The starting design is an antibody Fv that sits against the helices of the 8.4 kDa cro protein. Structures and binding outcomes here are all predictions from a modeled interface, not measurements.

Target: MTSIAPPLPDASATTIEALIQDCGGVSVVARALKLSRQSVWEWLERGRLPWSELDGRTQYAPVLAGMQRELSLSVDDIRRIGLTI

Starting design: VH: EVQLQESGPSLVKPSQTLSLTCSVTGDSVSRGYWSWIRKFPGNKLEYMGYISSSGYAAYHPSLKSRISITRDTSKNQHYLQLSSVTTEDTATYYCANQGFQYWGEGTLVTVSA VL: DIVLTQSPATLSVTPGDSVSLSCRASQSVYDDLHWYQQKSHESPRLLIKYANQRLSGIPSRFSGSGSGTDFTLSINSVETEDFGMYFCQQVYLWPYTFGGGTKLEIK

Predicted structure:
Amino acid sequence: MTSIAPPLPDASATTIEALIQDCGGVSVVARALKLSRQSVWEWLERGRLPWSELDGRTQYAPVLAGMQRELSLSVDDIRRIGLTI
Amino acid sequence: EVQLQESGPSLVKPSQTLSLTCSVTGDSVSRGYWSWIRKFPGNKLEYMGYISSSGYAAYHPSLKSRISITRDTSKNQHYLQLSSVTTEDTATYYCANQGFQYWGEGTLVTVSA
Amino acid sequence: DIVLTQSPATLSVTPGDSVSLSCRASQSVYDDLHWYQQKSHESPRLLIKYANQRLSGIPSRFSGSGSGTDFTLSINSVETEDFGMYFCQQVYLWPYTFGGGTKLEIK
């Protein structure tokens, strides 16, 4: 077997693109969160969830955690995607 | 103007690895998503997978064990490798950009002993 | 995977006729459906994105309608350059899938 498309290993290596794709894609996620596709695409462009998720005004990460098909990131891992110290 | 062009061998033997190159002009492979699609005899299309701006690749589940999509940003190219091919992999292979507005001309690959 | 069923498999028409091509999904894809044209020896050409959004440069005789599971591509007054294959694609749920195509041919 020569497939080299690895599963995403953890939050430090995982991109928001990879998470959203594992959840079924932009459209599926947008529907689940009652957001526009454009809102989810903006997350992909920025490489992270919106500030409202980080400061607790929204609870998108718990929903995304339950939508994962192959990944098993925690809510905290999901919130940390794209953040660098 | 964005242009894409597939290149690679037109004949591959069973059990070998099919390797194709997509050369891009007018845009950078470091941005957006870059896809491979194939069309079988009988006009069936299959979306094989893509590589994203971050270098993450996603693959059709039926191909996951034997497909690889990679890129070289310095050459502005992205690549398809499909291992352990059979005659069922005979198809015309296309590369396309994220919005599917720009496609390569396509290259026929025949898998035959 | 979401299966898209296109009908009819072949449409034989005379230039000037108006036609409708059907695409049915095995589950709702909402409006996440694209339409492509592919002429002989050419690459697919995106005509309509998201069920009803015609791309710039596509003639106004092409239009898309429908949502959920039932979608239609309409061509008002078919022109000779319109003959070829037409495919639908869902972009709702990964993996994205295509329909089997409808061939539009001269009667």

H: and L: mark the binder's heavy and light chains, each numbered sequentially, while unprefixed residues belong to the target. The CDR-H2 loop meets Glu17, Ala18 and Gln21. CDR-L3 runs along Gln21, Gly24, Ser27 and Val28 and reaches Arg69. CDR-L1 and CDR-L2 face the basic patch around Arg31 and Arg37.

Each design is compared with the parent, the best design so far.

## Design 1: H:Gly32

Q: H:Gly32, in CDR-H1, has no stable contact with the target. Does mutating glycine 32 to asparagine make the binder less sticky?

A: No, it is predicted to be much stickier, and this becomes the parent. H:Asn32 makes no stable contact either. Elsewhere, the backbones of L:Val91 and L:Tyr92 gain hydrogen bonds to Ser27 and Val28, while H:Ser53 loses one to Glu17. The benefit seems indirect, perhaps a steadier loop.

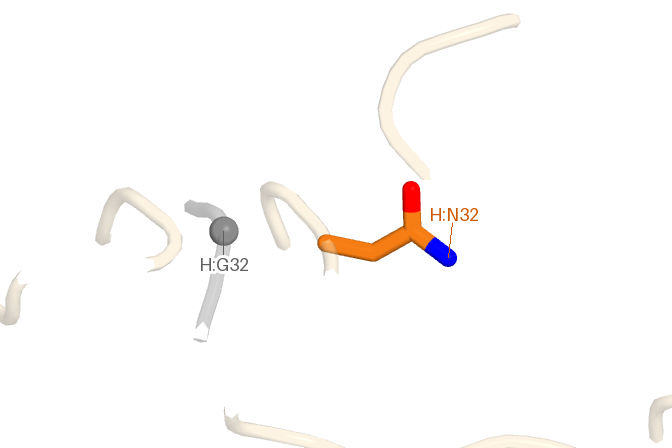
H:Gly32 to asparagine, with the old side chain gray and the new orange; target residues, blue in these close-ups, are too distant to appear. Here and below, any dashes link polar atoms that lie close in one sampled model; some don't hold up in repeat predictions, and the text doesn't count them.

## Design 2: L:Trp94

Q: L:Trp94 rests against Gln21, and its backbone hydrogen-bonds to Gly24 and Arg69. Does tryptophan 94 to asparagine reduce affinity?

A: Yes, predicted affinity falls sharply. Asparagine keeps those backbone bonds and adds hydrogen bonds to Gln21, but these apparently cannot replace the broad surface of the ring.

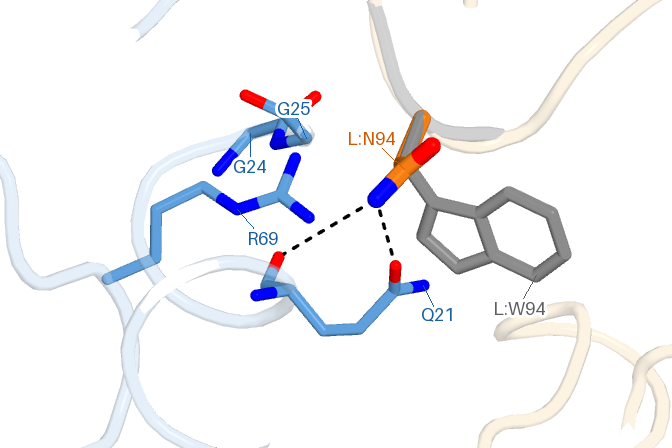
L:Trp94 to asparagine, with Gln21, Gly24 and Arg69.

## Design 3: L:Tyr92

Q: L:Tyr92 lies against Ser27, Val28 and Arg31, with a backbone hydrogen bond to Val28. Does tyrosine 92 to phenylalanine compromise binding?

A: No, it strengthens predicted binding and is carried forward. Phenylalanine keeps every contact, and L:Trp94 now also touches Gly24. The hydroxyl had no evident partner, so a less polar ring may sit better beside Val28.

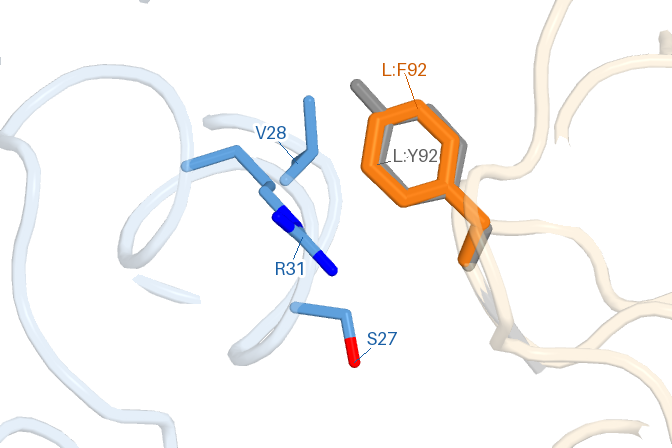
L:Tyr92 to phenylalanine, with Ser27, Val28 and Arg31.

## Design 4: L:Trp94

Q: L:Trp94 now covers both Gln21 and Gly24. Would tryptophan 94 to aspartate outcompete the parent?

A: No, it is predicted to lose badly. The model finds no reliable binding arrangement, so there are no contacts to inspect. Losing the ring is again a plausible cause.

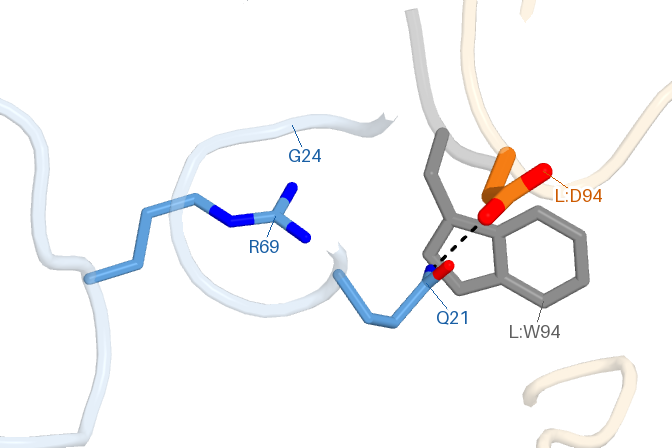
L:Trp94 to aspartate, with Gln21, Gly24 and Arg69.

## Design 5: H:Tyr56 and L:Leu93

Q: H:Tyr56 lies over Glu17, Ala18 and Gln21, while L:Leu93 touches Gly24 and Val28. Would tyrosine 56 to phenylalanine plus leucine 93 to asparagine loosen the binder's hold?

A: Unlikely; the modeled hold tightens, and both mutations join the parent. H:Phe56 covers the same residues. L:Asn93 gives up Gly24, keeps Val28 and hydrogen-bonds to Arg69. Either mutation, or both, could be responsible.

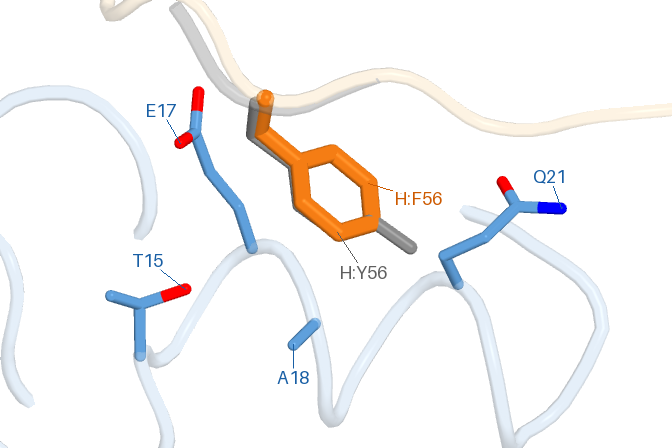
H:Tyr56 to phenylalanine, with Glu17, Ala18 and Gln21.

## Design 6: H:Tyr33

Q: H:Tyr33 hydrogen-bonds to Glu17 and leans on Trp41. Does tyrosine 33 to glycine make the binder stick better?

A: No, predicted binding stays roughly level, so the parent stands. Glycine loses both contacts, which suggests they contribute little, perhaps because two serines also hold Glu17.

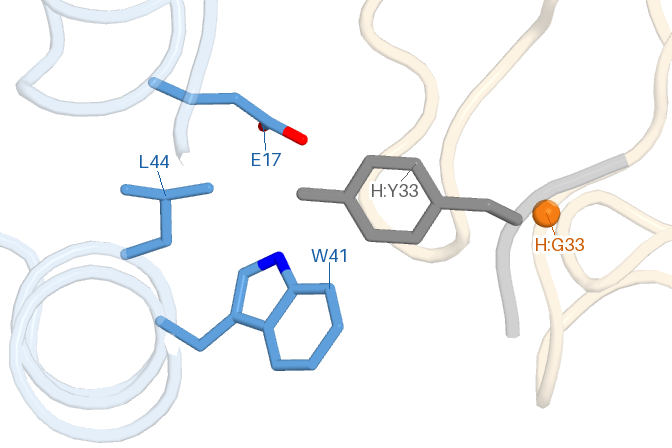
H:Tyr33 to glycine, with Glu17, Trp41 and Leu44.

## Design 7: H:Ser54

Q: H:Ser54 hydrogen-bonds to Glu17. With serine 54 to lysine, does the binder become less sticky?

A: No, it is modeled as about equally sticky and is not kept. Lysine lies along Glu17 and reaches the backbone of Leu44 and Glu45, while L:Val91 loses its bond to Ser27. Gains and losses may cancel.

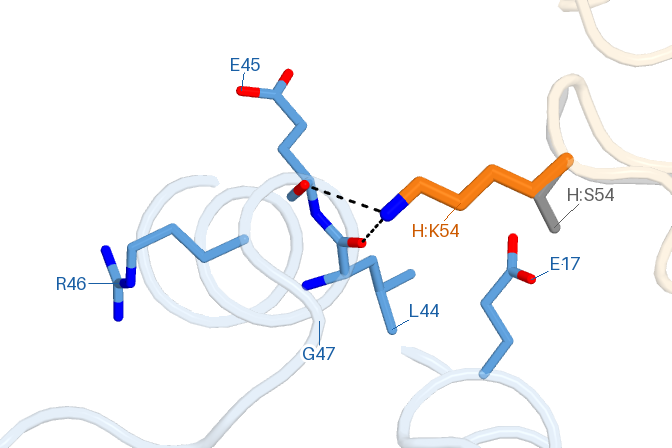
H:Ser54 to lysine, with Glu17, Leu44 and Glu45.

## Design 8: H:Tyr50

Q: H:Tyr50 both presses against Gln21 and hydrogen-bonds to it. Does tyrosine 50 to isoleucine reduce affinity?

A: Yes, computed affinity drops steeply. Isoleucine makes no lasting contact, probably because it has neither tyrosine's reach nor a hydroxyl for the glutamine amide.

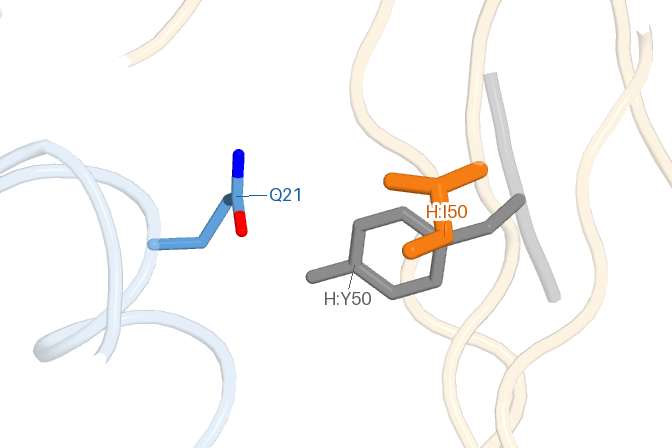
H:Tyr50 to isoleucine, with Gln21.

## Design 9: L:Asn93

Q: L:Asn93 touches Val28 and hydrogen-bonds to Arg69. Does asparagine 93 to glycine compromise binding?

A: Yes, predicted binding suffers badly. Glycine only grazes Gly24 and Val28, and the Arg69 bond is gone. L:Val91 and L:Phe92 lose their backbone bonds, and L:Trp94 no longer lies snugly on Gly24. A side chain here, whether leucine or asparagine, may brace the whole loop.

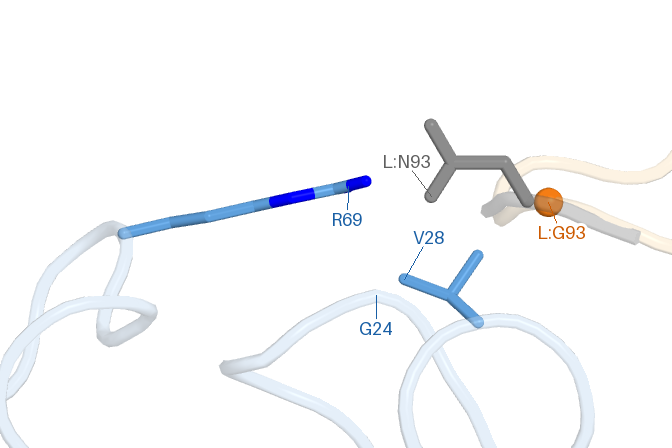
L:Asn93 to glycine, with Gly24, Val28 and Arg69.

## Design 10: H:Ser52

Q: H:Ser52 hydrogen-bonds to Glu17. Would serine 52 to valine outcompete the parent?

A: No, it is expected to lose by a wide margin. Valine hardly reaches Glu17, and the bonds from H:Ser54 to Glu17 and L:Val91 to Ser27 also disappear. A branched, nonpolar group cannot satisfy the carboxylate and may displace it.

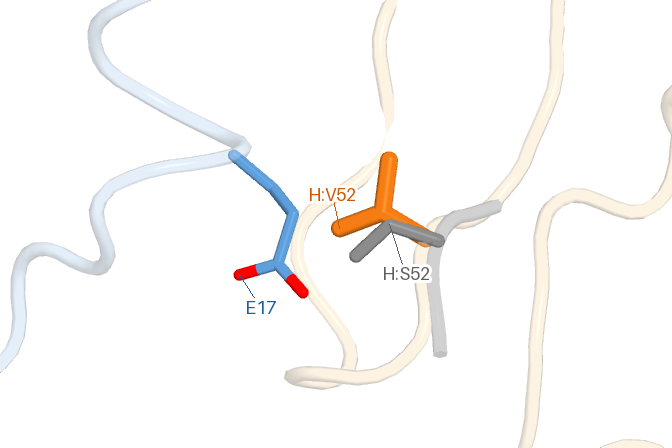
H:Ser52 to valine, with Glu17 and the old binder overlaid on the new pose.

## Design 11: L:Asp31 and L:Tyr50

Q: L:Asp31 forms salt bridges with Arg31 and Arg37, and L:Tyr50 rests on Arg37. Would aspartate 31 to asparagine plus tyrosine 50 to phenylalanine loosen the hold?

A: Yes, the modeled hold weakens. L:Phe50 still touches Arg37, but L:Asn31 offers just a hydrogen bond to it. L:Asp32 and L:Val91 lose their bonds to Ser27. The missing charge is a likely cause, though the two mutations cannot be separated.

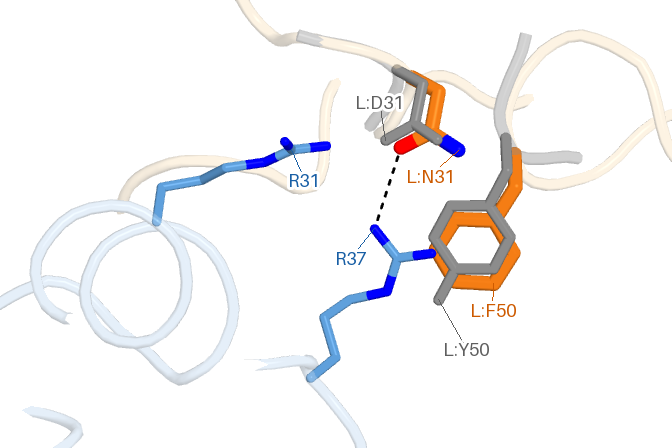
L:Asp31 to asparagine and L:Tyr50 to phenylalanine, with Arg31 and Arg37.

## Design 12: L:Asp31

Q: In the parent, L:Asp31 pairs with both arginines. Does aspartate 31 to tryptophan make the binder stick better?

A: No, predicted binding is much worse, and the complex cannot be modeled with confidence. Tryptophan removes the complementary charge and may also crowd the arginines.

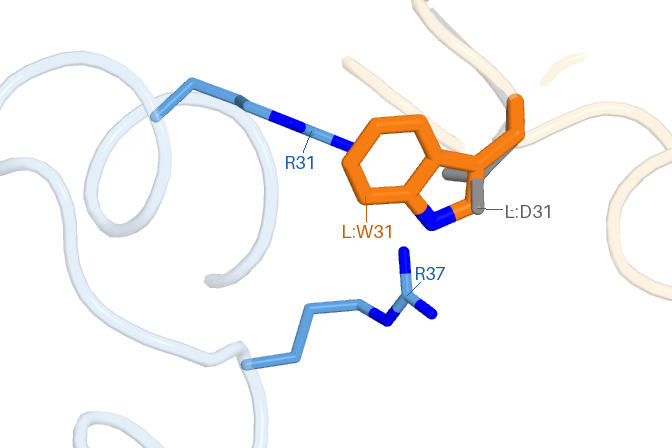
L:Asp31 to tryptophan, overlaid on the parent's pose with Arg31 and Arg37.

## Design 13: H:Phe56

Q: H:Phe56 spans Glu17, Ala18 and Gln21. With phenylalanine 56 to leucine, does the binder become less sticky?

A: Yes, far less sticky by prediction, with no dependable placement on the target. Tyrosine and phenylalanine both fit here, so this helix face probably favors a flat ring over a merely hydrophobic group.

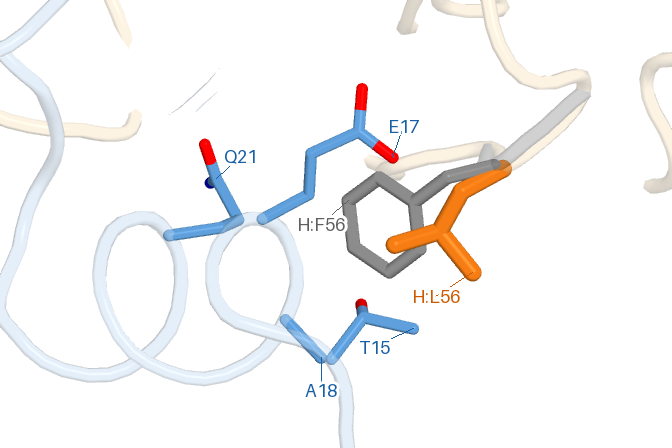
H:Phe56 to leucine, overlaid on the parent's pose with Glu17, Ala18 and Gln21.

## Design 14: H:Tyr50

Q: H:Tyr50 meets Gln21 through packing and a hydrogen bond. Does tyrosine 50 to alanine reduce affinity?

A: Yes, predicted affinity decreases greatly. Like isoleucine, alanine loses touch with Gln21. Both remove the ring and hydroxyl together, so which matters more remains open.

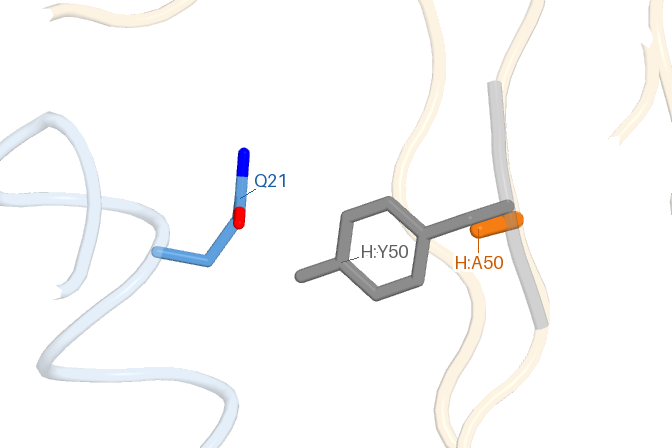
H:Tyr50 to alanine, with Gln21.

## Design 15: H:Ala58

Q: H:Ala58 sits against Gln21. Does alanine 58 to valine compromise binding?

A: Yes, modeled binding is weaker. Valine still touches Gln21, so the contacts do not explain the loss. Space may be tight among the rings surrounding that glutamine.

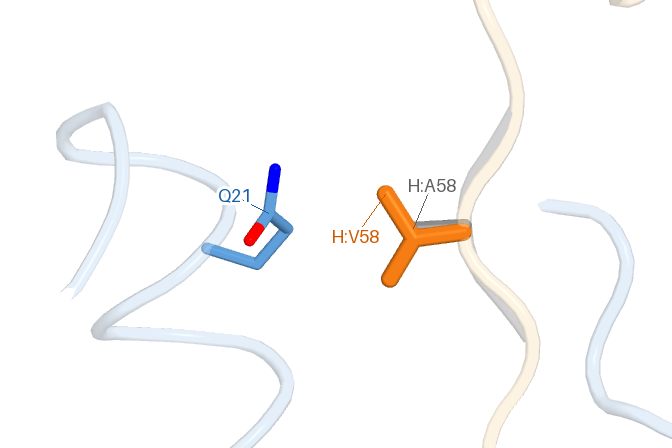
H:Ala58 to valine, with Gln21 and the old binder overlaid on the new pose.

## Design 16: L:Asp31 and L:Trp94

Q: L:Asp31 bridges Arg31 and Arg37, while L:Trp94 covers Gln21 and Gly24. Would aspartate 31 to threonine plus tryptophan 94 to threonine outcompete the parent?

A: No, it is predicted to fall far behind. L:Thr31 only brushes Arg31, and L:Asp32 loses its bond to Ser27. L:Thr94 adds hydrogen bonds to Gly24 and Arg69 but leaves Gln21. Losing either the charge or the ring could account for the result.

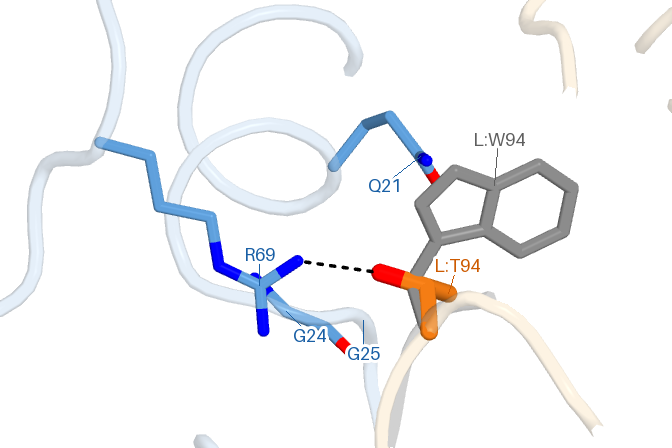
L:Trp94 to threonine, with Gln21, Gly24 and Arg69.

## Design 17: L:Phe92

Q: L:Phe92 lies across Ser27, Val28 and Arg31. Would phenylalanine 92 to leucine loosen the hold?

A: Yes, the predicted hold is far weaker, and the model settles on no convincing complex. Leucine probably cannot cover the surface that either aromatic residue does.

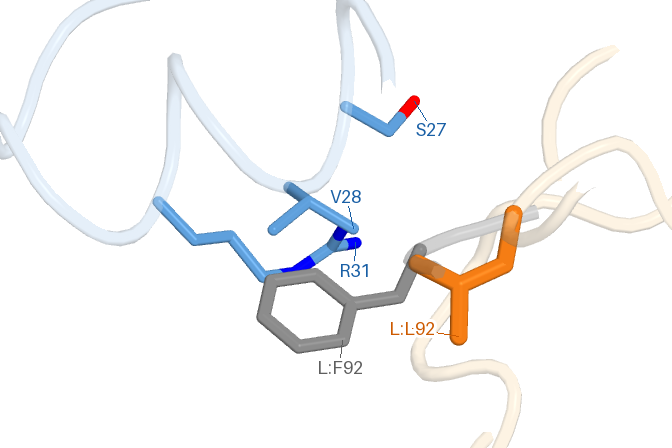
L:Phe92 to leucine, with Ser27, Val28 and Arg31.

## What this target wants

The best design overall is design 5, which carries H:Asn32, H:Phe56, L:Phe92 and L:Asn93. It is predicted to bind far better than the start. Its confidently modeled interface also includes a salt bridge from framework residue H:Lys64 to Glu70.

Final design: VH: EVQLQESGPSLVKPSQTLSLTCSVTGDSVSRNYWSWIRKFPGNKLEYMGYISSSGFAAYHPSLKSRISITRDTSKNQHYLQLSSVTTEDTATYYCANQGFQYWGEGTLVTVSA VL: DIVLTQSPATLSVTPGDSVSLSCRASQSVYDDLHWYQQKSHESPRLLIKYANQRLSGIPSRFSGSGSGTDFTLSINSVETEDFGMYFCQQVFNWPYTFGGGTKLEIK

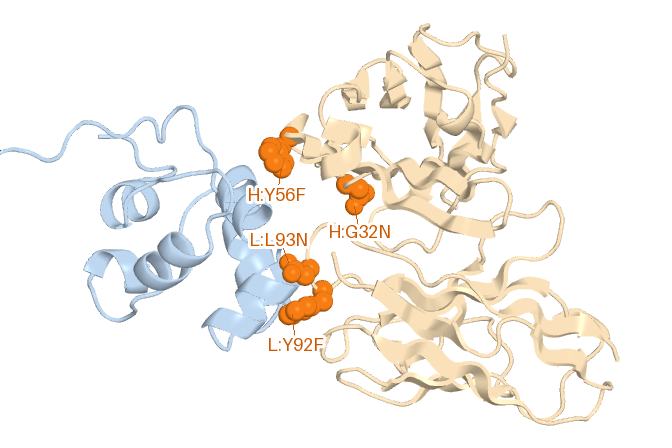
The final complex, with the target pale blue, the binder pale orange and the mutated side chains as orange spheres.

The predictions favor aromatic residues against the target's helices: H:Tyr50, H:Phe56 and L:Trp94 around Gln21, and L:Phe92 over Ser27, Val28 and Arg31. They also favor a small hydrogen-bond donor at H:52 for Glu17, a small side chain at H:58, and a negative charge at L:31 facing Arg31 and Arg37. L:93 appears to need a side chain against Val28, with asparagine also reaching Arg69. Asparagine is preferred to glycine at H:32 despite making no stable contact, while H:33 and H:54 tolerate the replacements tried.

The modeled results argue against swapping the four key rings for aliphatic or small polar groups, even when new hydrogen bonds form. They also disfavor valine at H:52 or H:58, glycine at L:93, and removing the charge that faces the two arginines.